A nanobody against an ABM domain-containing protein from Cellvibrio

The surface that this nanobody covers on its target, an ABM domain-containing protein from an unclassified Cellvibrio, is largely helical, bordered by a proline-rich loop and part of a strand. It mixes nonpolar and aromatic side chains with a few positive charges. All structures and binding effects described here are computed, and none has been measured.

Target sequence: MAITRINNFEAKVGSEQKLYEFLQSVISVVKNCPGCIGCQLLRSTENSANLVIVEQWDSIEAHRNAASAIPPEQLKAAYDFFATPPSGSYYTE

Starting nanobody: QVQLQESGGGLVQAGGSLRLSCAVSGIDIRMAFLYWYRQAPGKQRELVAIIEILGDEIYADSAKGRFTISRDNTKNTVYLQMDNLKPEDTAVYYCNAWYPGRDYWGQGTQVTVSS

In silico complex, binder last:
């Protein structure tokens, strides 16, 4: 049964486009990870600082195994774009 | 004024379990990258586990399936649950937090696994 992962992000004022571009690069890597069915980056129509990545995975374990595909140093390079701690949760139908 | 204080180490028989704690003050762990490292006598310090700001967990091969990193954001505390311990796990375990511009280290807690 497929699992949906929804990740929420908030950009600092002035970093909205930089965060968007960084997250596009994340999606490019994630979609090639074992067990990834698909993923999509979304912008909020009400607040351009709010972004969401919606991912579909074969299993929670597949998503967990993919964590190393984005090295911590790469995520640290984008650190200054985040206004608040990003978060994520798993969903199923 | 950032401080990391490890606890929970000790002597344990092979096959046993320990839970290490790292109490963090001075920074919000939700905005930090949090690490456990270990260093055995005569060996280089090695990574054990990471919990990054998204909450995703990354494990060294030696830890996978046996160790679990976690955090309690209300207590500003990081944990390492260590199960099925082996003599090879004997080391000083260090908590580390990366918070922009600096790494912060605890003093370490000794874990000794007897055969």
């Amino acid at each position: 049964m497929a699992i949906t992962r929804i990740n929420n992000f908030e950009a600092k004022v002035g970093s909205e486009q930089k965060l968007y571009e960084f997250l596009q690069s994340v999606i490019s890597v994630v979609k090639n990870c074992p067990g990834c069915i698909g993923c999509q980056l979304l912008r909020s129509t009400e607040n351009s600082a709010n972004l969401v990545i919606v991912e579909q995975w074969d299993s929670i374990e597949a998503h967990r195994n993919a964590a190393s595909a984005i090295p911590p140093e790469q995520l640290k390079a984008a650190y200054d774009f985040f206004a608040t701690p990003p978060s994520g949760s798993y969903y199923t139908e | 004024q950032v401080q990391l204080q490890e606890s929970g180490g000790g002597l344990v028989q092979a096959g046993g379990s320990l839970r290490l704690s790292c109490a963090v003050s001075g920074i919000d762990i939700r905005m930090a990258f949090l690490y456990w490292y270990r260093q055995a006598p005569g060996k280089q310090r090695e990574l054990v586990a990471i919990i990054e700001i998204l909450g995703d967990e990354i494990y060294a091969d030696s830890a996978k399936g046996r160790f679990t990193i976690s955090r309690d954001n209300t207590k500003n505390t990081v944990y390492l649950q260590m199960d099925n311990l082996k003599p090879e796990d004997t080391a000083v375990y260090y908590c580390n937090a990366w918070y922009p511009g600096r790494d912060y280290w605890g003093q370490g807690t000794q874990v000794t696994v007897s055969s």

Residues are numbered sequentially along each chain, without an antibody numbering scheme. Each mutant carries one replacement in the nanobody and is compared with the incumbent, the best design up to that point.

With Asp56Asn, in CDR2, computed binding goes down sharply. The aspartate forms a salt bridge with target Arg5 and rests against Ala67, whereas the mutant has no reliable pose. Asparagine keeps the shape but lacks the charge, although this alone does not establish that a charge is required.

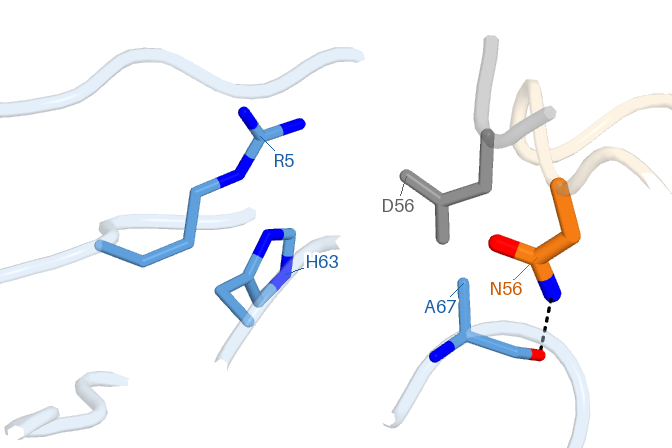
Asp56Asn beside target Arg5, His63 and Ala67, with the old side chain gray, the new one orange and target residues blue. The close-ups each come from a single predicted structure, whose polar contacts are dashed; only those that persist from model to model count as bonds in the text.

Trp98Tyr, in CDR3, sends computed binding down. Tryptophan spans target Lys76 and Tyr79, but tyrosine reaches only Lys76, suggesting that the larger ring system is needed to cover both. Binder Phe33 and Ile58 also lose target Pro72, while Leu54 picks up Ser87.

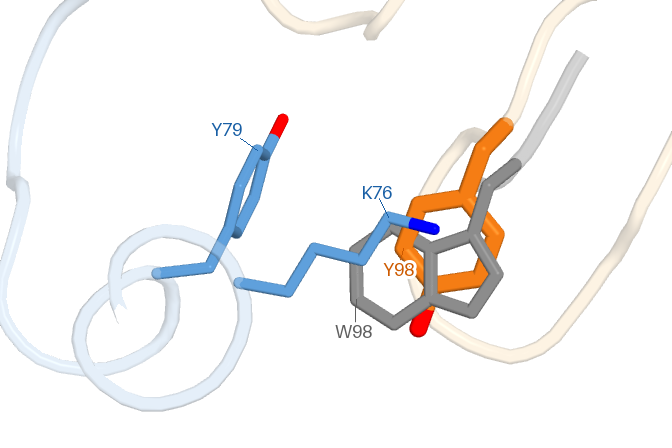
Trp98Tyr with target Lys76 and Tyr79.

For Glu57Leu, in CDR2, computed binding goes down. Both side chains only graze target Arg64 and Ala67, so the added nonpolar surface finds little to cover. Binder Ile53 loses target Phe82, but the local contacts leave the result unexplained.

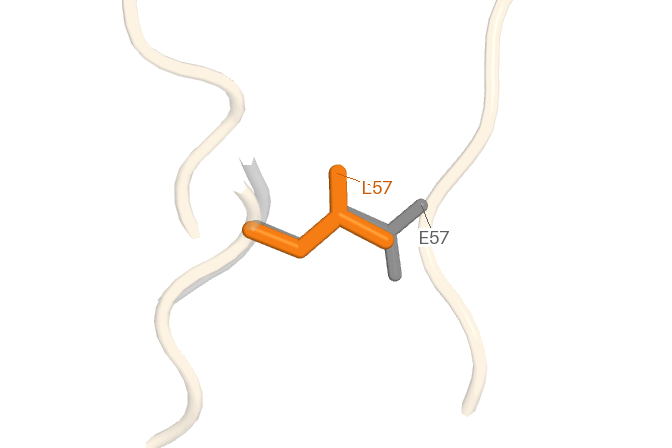
Glu57Leu, with no target residue near enough to be drawn.

Next door, Ile58Ser takes computed binding far down. Isoleucine lies across target Ala67, Ser68 and Pro72, and with serine the complex cannot be placed with confidence. A small polar group is probably a poor cover for this helical patch.

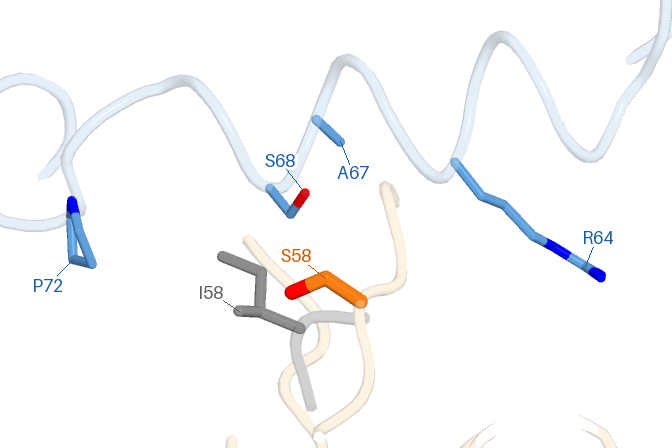
Ile58Ser with target Arg64, Ala67, Ser68 and Pro72.

Met31Asn changes CDR1, and computed binding goes down steeply. Methionine fits against target Tyr79, Thr84 and Pro85, and its backbone forms a hydrogen bond to Tyr79. The mutant yields no dependable pose. Since asparagine could offer the same backbone bond, the loss of the long nonpolar side chain is the likelier cause.

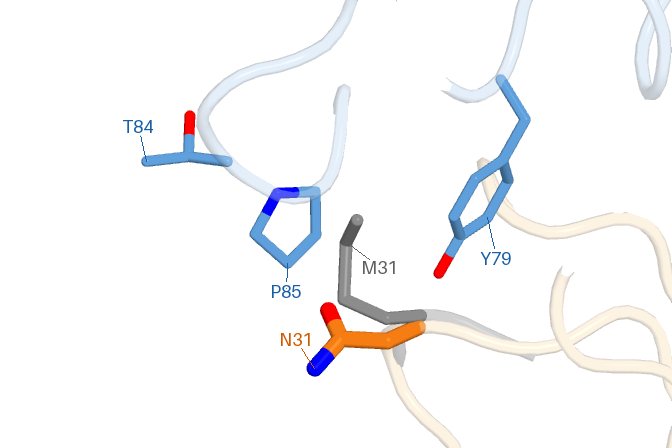
Met31Asn laid onto the incumbent's pose, with target Tyr79, Thr84 and Pro85.

With Ile53Leu, in CDR2, computed binding goes up. Both isomers touch target Tyr79, Phe82 and Pro86, so no new partner accounts for the gain. Moving the branch one carbon outward may fit these rings more comfortably. This mutant becomes the incumbent.

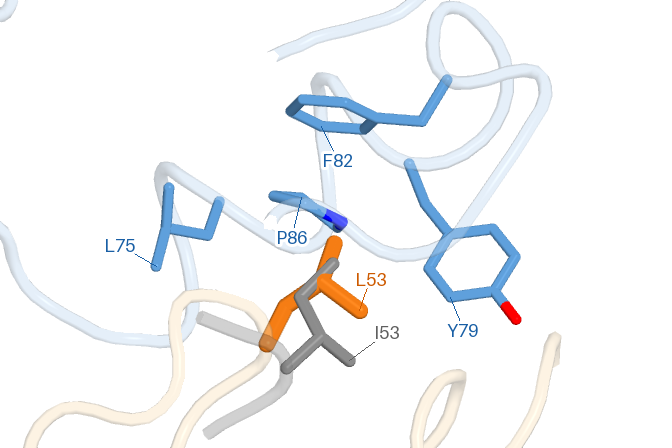
Ile53Leu with target Leu75, Tyr79, Phe82 and Pro86.

Tyr35Asp, at the end of CDR1, brings computed binding down. Tyrosine forms a hydrogen bond to target Lys76, whereas aspartate makes no lasting contact, presumably being too short to exploit its opposite charge. Binder Phe33 loses Pro72, Leu54 trades Leu75 for Asn7 and Ser87, and Tyr99 meets target Tyr79.

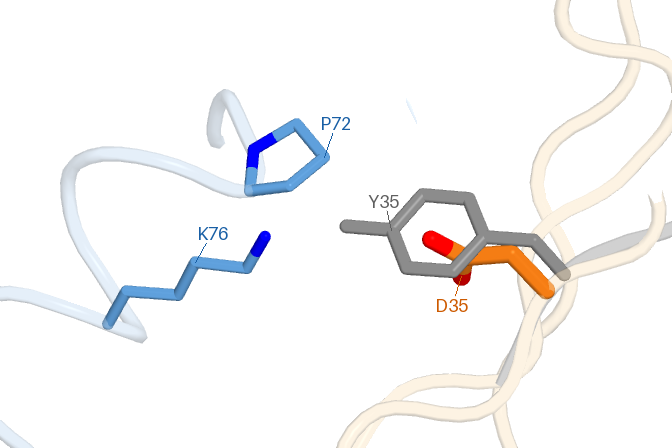
Tyr35Asp with target Pro72 and Lys76.

On making Leu54Tyr in CDR2, computed binding goes down by a wide margin. Leucine sits among target Phe9, Leu75 and Pro86, and no trustworthy pose emerges for tyrosine. A long, rigid ring with a polar tip may not fit this nonpolar space.

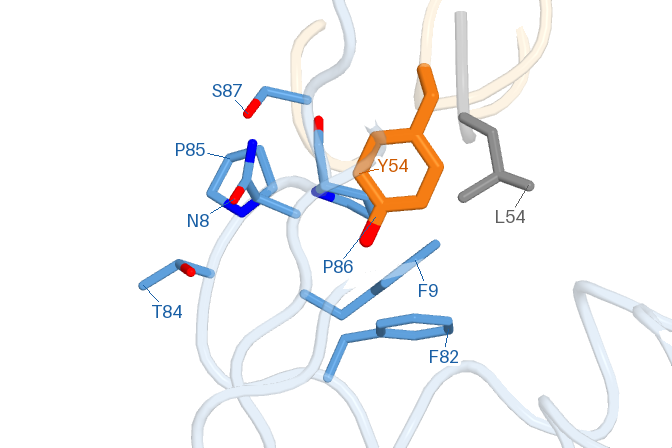
Leu54Tyr laid onto the incumbent's pose, with target residues including Phe9, Phe82 and Pro86.

Phe33Val, in CDR1, drives computed binding far down. Phenylalanine covers target Pro72, Leu75 and Lys76, of which valine keeps only Lys76. CDR2 appears to shift toward the vacancy: binder Ile50 gains Pro72 and Leu53 gains Leu75, but Leu53 gives up Phe82 and Pro86, and Glu52 loses Leu75.

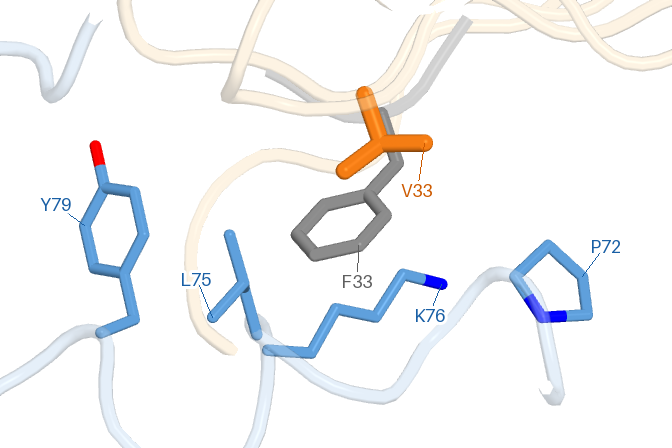
Phe33Val with target Pro72, Leu75, Lys76 and Tyr79.

For Arg30Tyr, also in CDR1, computed binding goes down sharply. Arginine leans on target Pro85, and the mutant has no convincing pose. Aromatic rings often stack well on proline, so this one contact does not explain so large a loss.

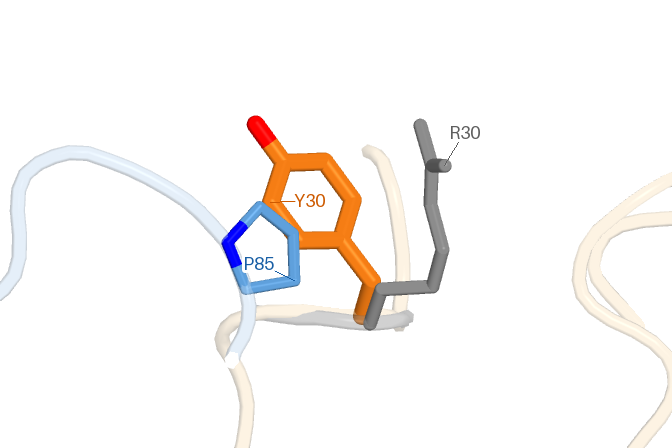
Arg30Tyr laid onto the incumbent's pose, with target Pro85.

Glu52Asn, in CDR2, sends computed binding steeply down. Either residue touches target Leu75, but the surroundings change: binder Ile58 leaves Pro72, while Leu54 gains Asn7, Ser87 and a backbone hydrogen bond to Arg5. Glutamate may help to position the loop, and the new contacts evidently do not compensate.

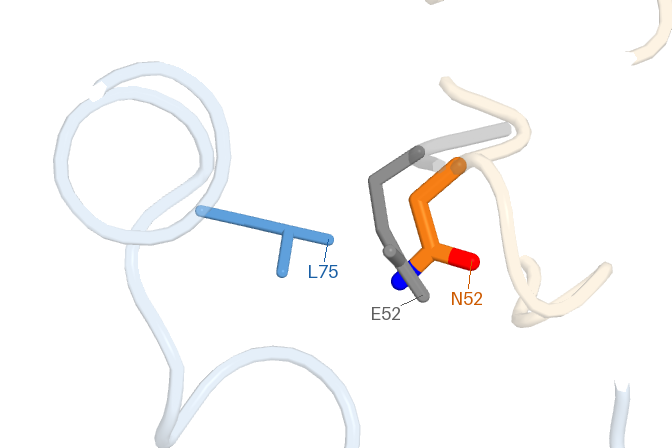
Glu52Asn with target Leu75.

With Leu54Pro, computed binding goes down heavily. Proline keeps target Pro86 and adds Ser87, but loses Phe9 and Leu75. Its short ring also constrains the backbone. Taken with the tyrosine result, this suggests that leucine's shape matters as well as its nonpolar character.

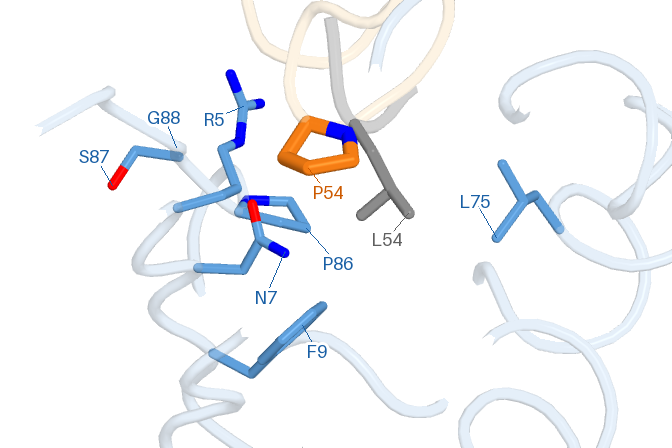
Leu54Pro with target residues including Phe9, Leu75, Pro86 and Ser87.

Tyr35Leu takes computed binding down. Leucine cannot make the hydrogen bond to target Lys76 and finds no stable partner. As with aspartate, binder Phe33 loses Pro72 and Leu54 loses Leu75. The position seems to need both reach and a polar tip, which neither replacement combines.

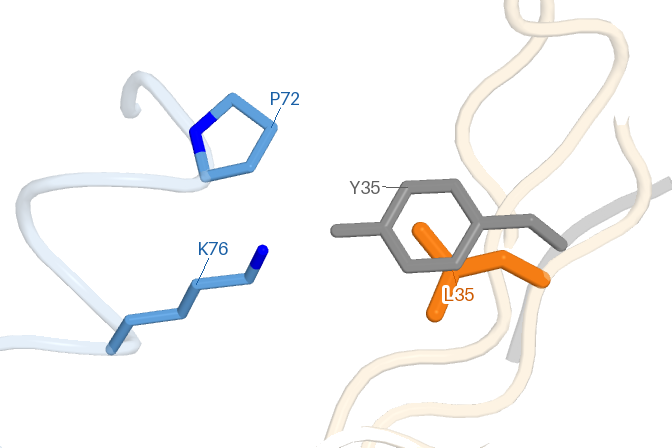
Tyr35Leu with target Pro72 and Lys76.

For Asp56Gly, computed binding goes up. In the incumbent's model, the aspartate touches target Ala67 but no longer shows the salt bridge to Arg5. Glycine merely brushes Ala67, and binder Leu54 exchanges target Phe9 for Phe82. Glycine may let CDR2 settle by freeing the backbone or removing bulk, which asparagine would not do to the same degree, though that mutant was made before Ile53Leu. The glycine mutant is the new incumbent.

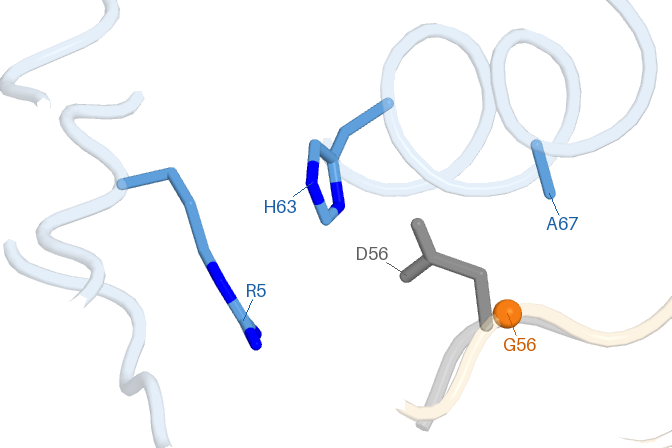
Asp56Gly with target Arg5, His63 and Ala67.

Met31Asn is now made in this background, and computed binding goes down sharply again. Methionine still holds target Tyr79, Thr84 and Pro85 in the incumbent, and asparagine again leaves the pose uncertain. The changes in CDR2 apparently do not relieve the dependence on this CDR1 side chain.

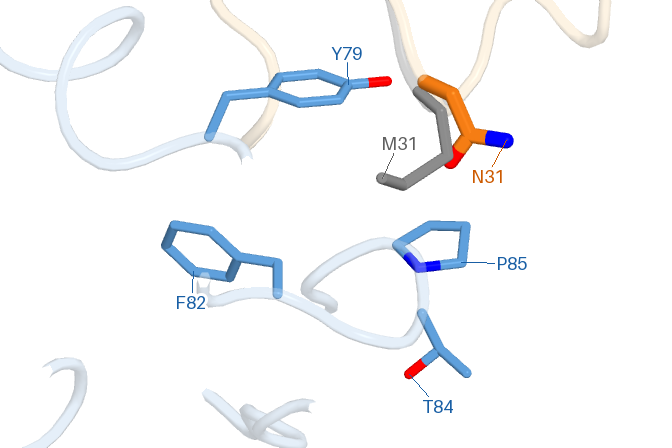
Met31Asn laid onto the incumbent's pose, with target Tyr79, Phe82, Thr84 and Pro85.

With Phe33Trp, computed binding goes far down. The phenyl ring's fit against target Pro72, Leu75 and Lys76 gives way to a complex with no reliable arrangement. Valine seems too small here and tryptophan too large, implying a narrow tolerance for size.

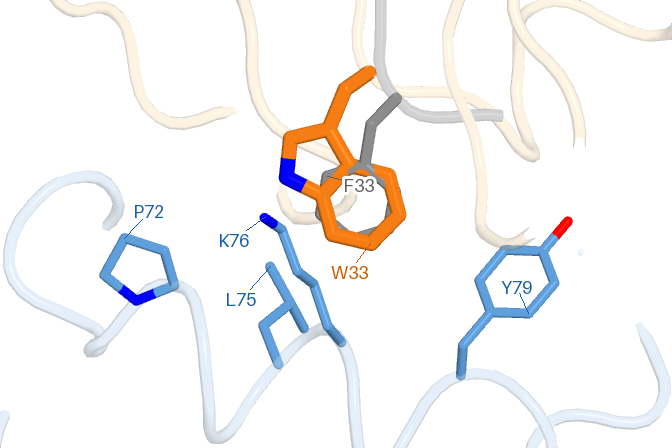
Phe33Trp with target Pro72, Leu75, Lys76 and Tyr79.

Trp98Gly brings computed binding down steeply. It removes the whole side chain that covers target Lys76 and Tyr79, and no credible pose remains. The penalty exceeds that for tyrosine, consistent with a need for broad aromatic surface.

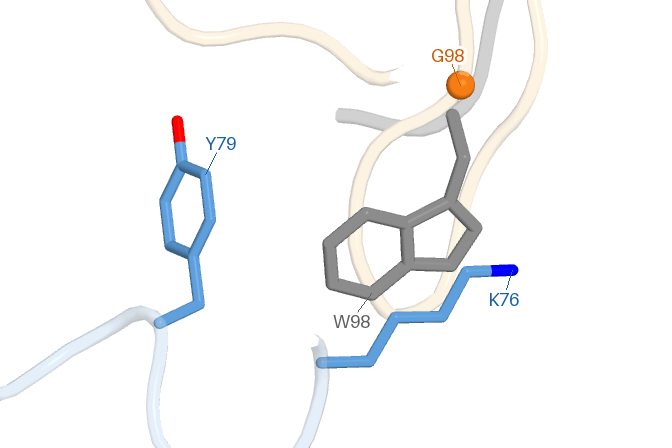
Trp98Gly with target Lys76 and Tyr79.

For Pro100Lys, in CDR3, computed binding goes up. Both residues rest on target Tyr79, and no salt bridge appears, so the contacts do not identify a cause. Lysine may lay its chain more favorably along the ring, or give the loop more freedom. This mutant takes over as incumbent.

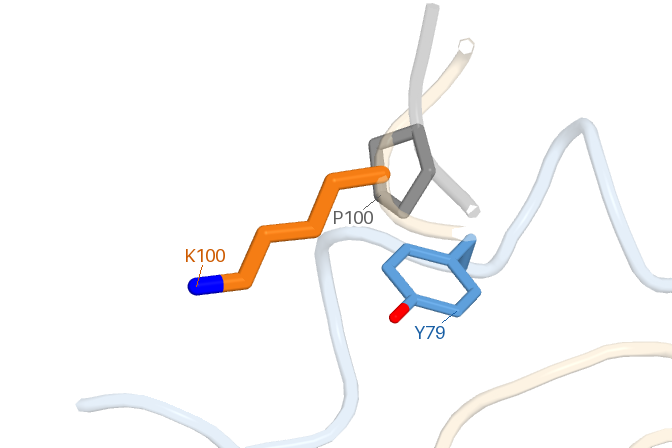
Pro100Lys with target Tyr79.

The best design overall carries Ile53Leu, Asp56Gly and Pro100Lys. Its computed binding is far above that of the starting nanobody, and its interface is predicted with confidence.

Final nanobody: QVQLQESGGGLVQAGGSLRLSCAVSGIDIRMAFLYWYRQAPGKQRELVAIIELLGGEIYADSAKGRFTISRDNTKNTVYLQMDNLKPEDTAVYYCNAWYKGRDYWGQGTQVTVSS

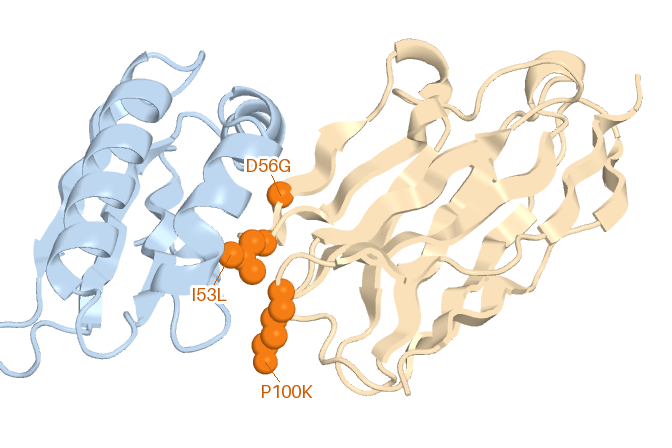
The final complex, with the target pale blue, the binder pale orange and the side chains that differ from the start as orange spheres.

The predictions favor a binder that closely covers the target's helical face from Pro72 to Tyr79. Binder position 33 suits a phenyl ring over Pro72, Leu75 and Lys76, position 98 a tryptophan across Lys76 and Tyr79, and position 35 a tyrosine long enough to hydrogen bond to Lys76. Toward the target's loop, they favor methionine at 31 against Tyr79, Thr84 and Pro85, and leucines at 53 and 54 against Phe82 and Pro86. Isoleucine at 58 covers the patch formed by Ala67, Ser68 and Pro72.

Around this core, the models prefer glycine at 56 and lysine at 100, and favor retaining Arg30, Glu52 and Glu57 for less evident reasons. They disfavor small polar replacements at the nonpolar contacts, shorter side chains facing Lys76, larger rings at 33 or 54, and proline at 54. On this surface, predicted binding appears to depend more on a close match of shape than on added charge pairs.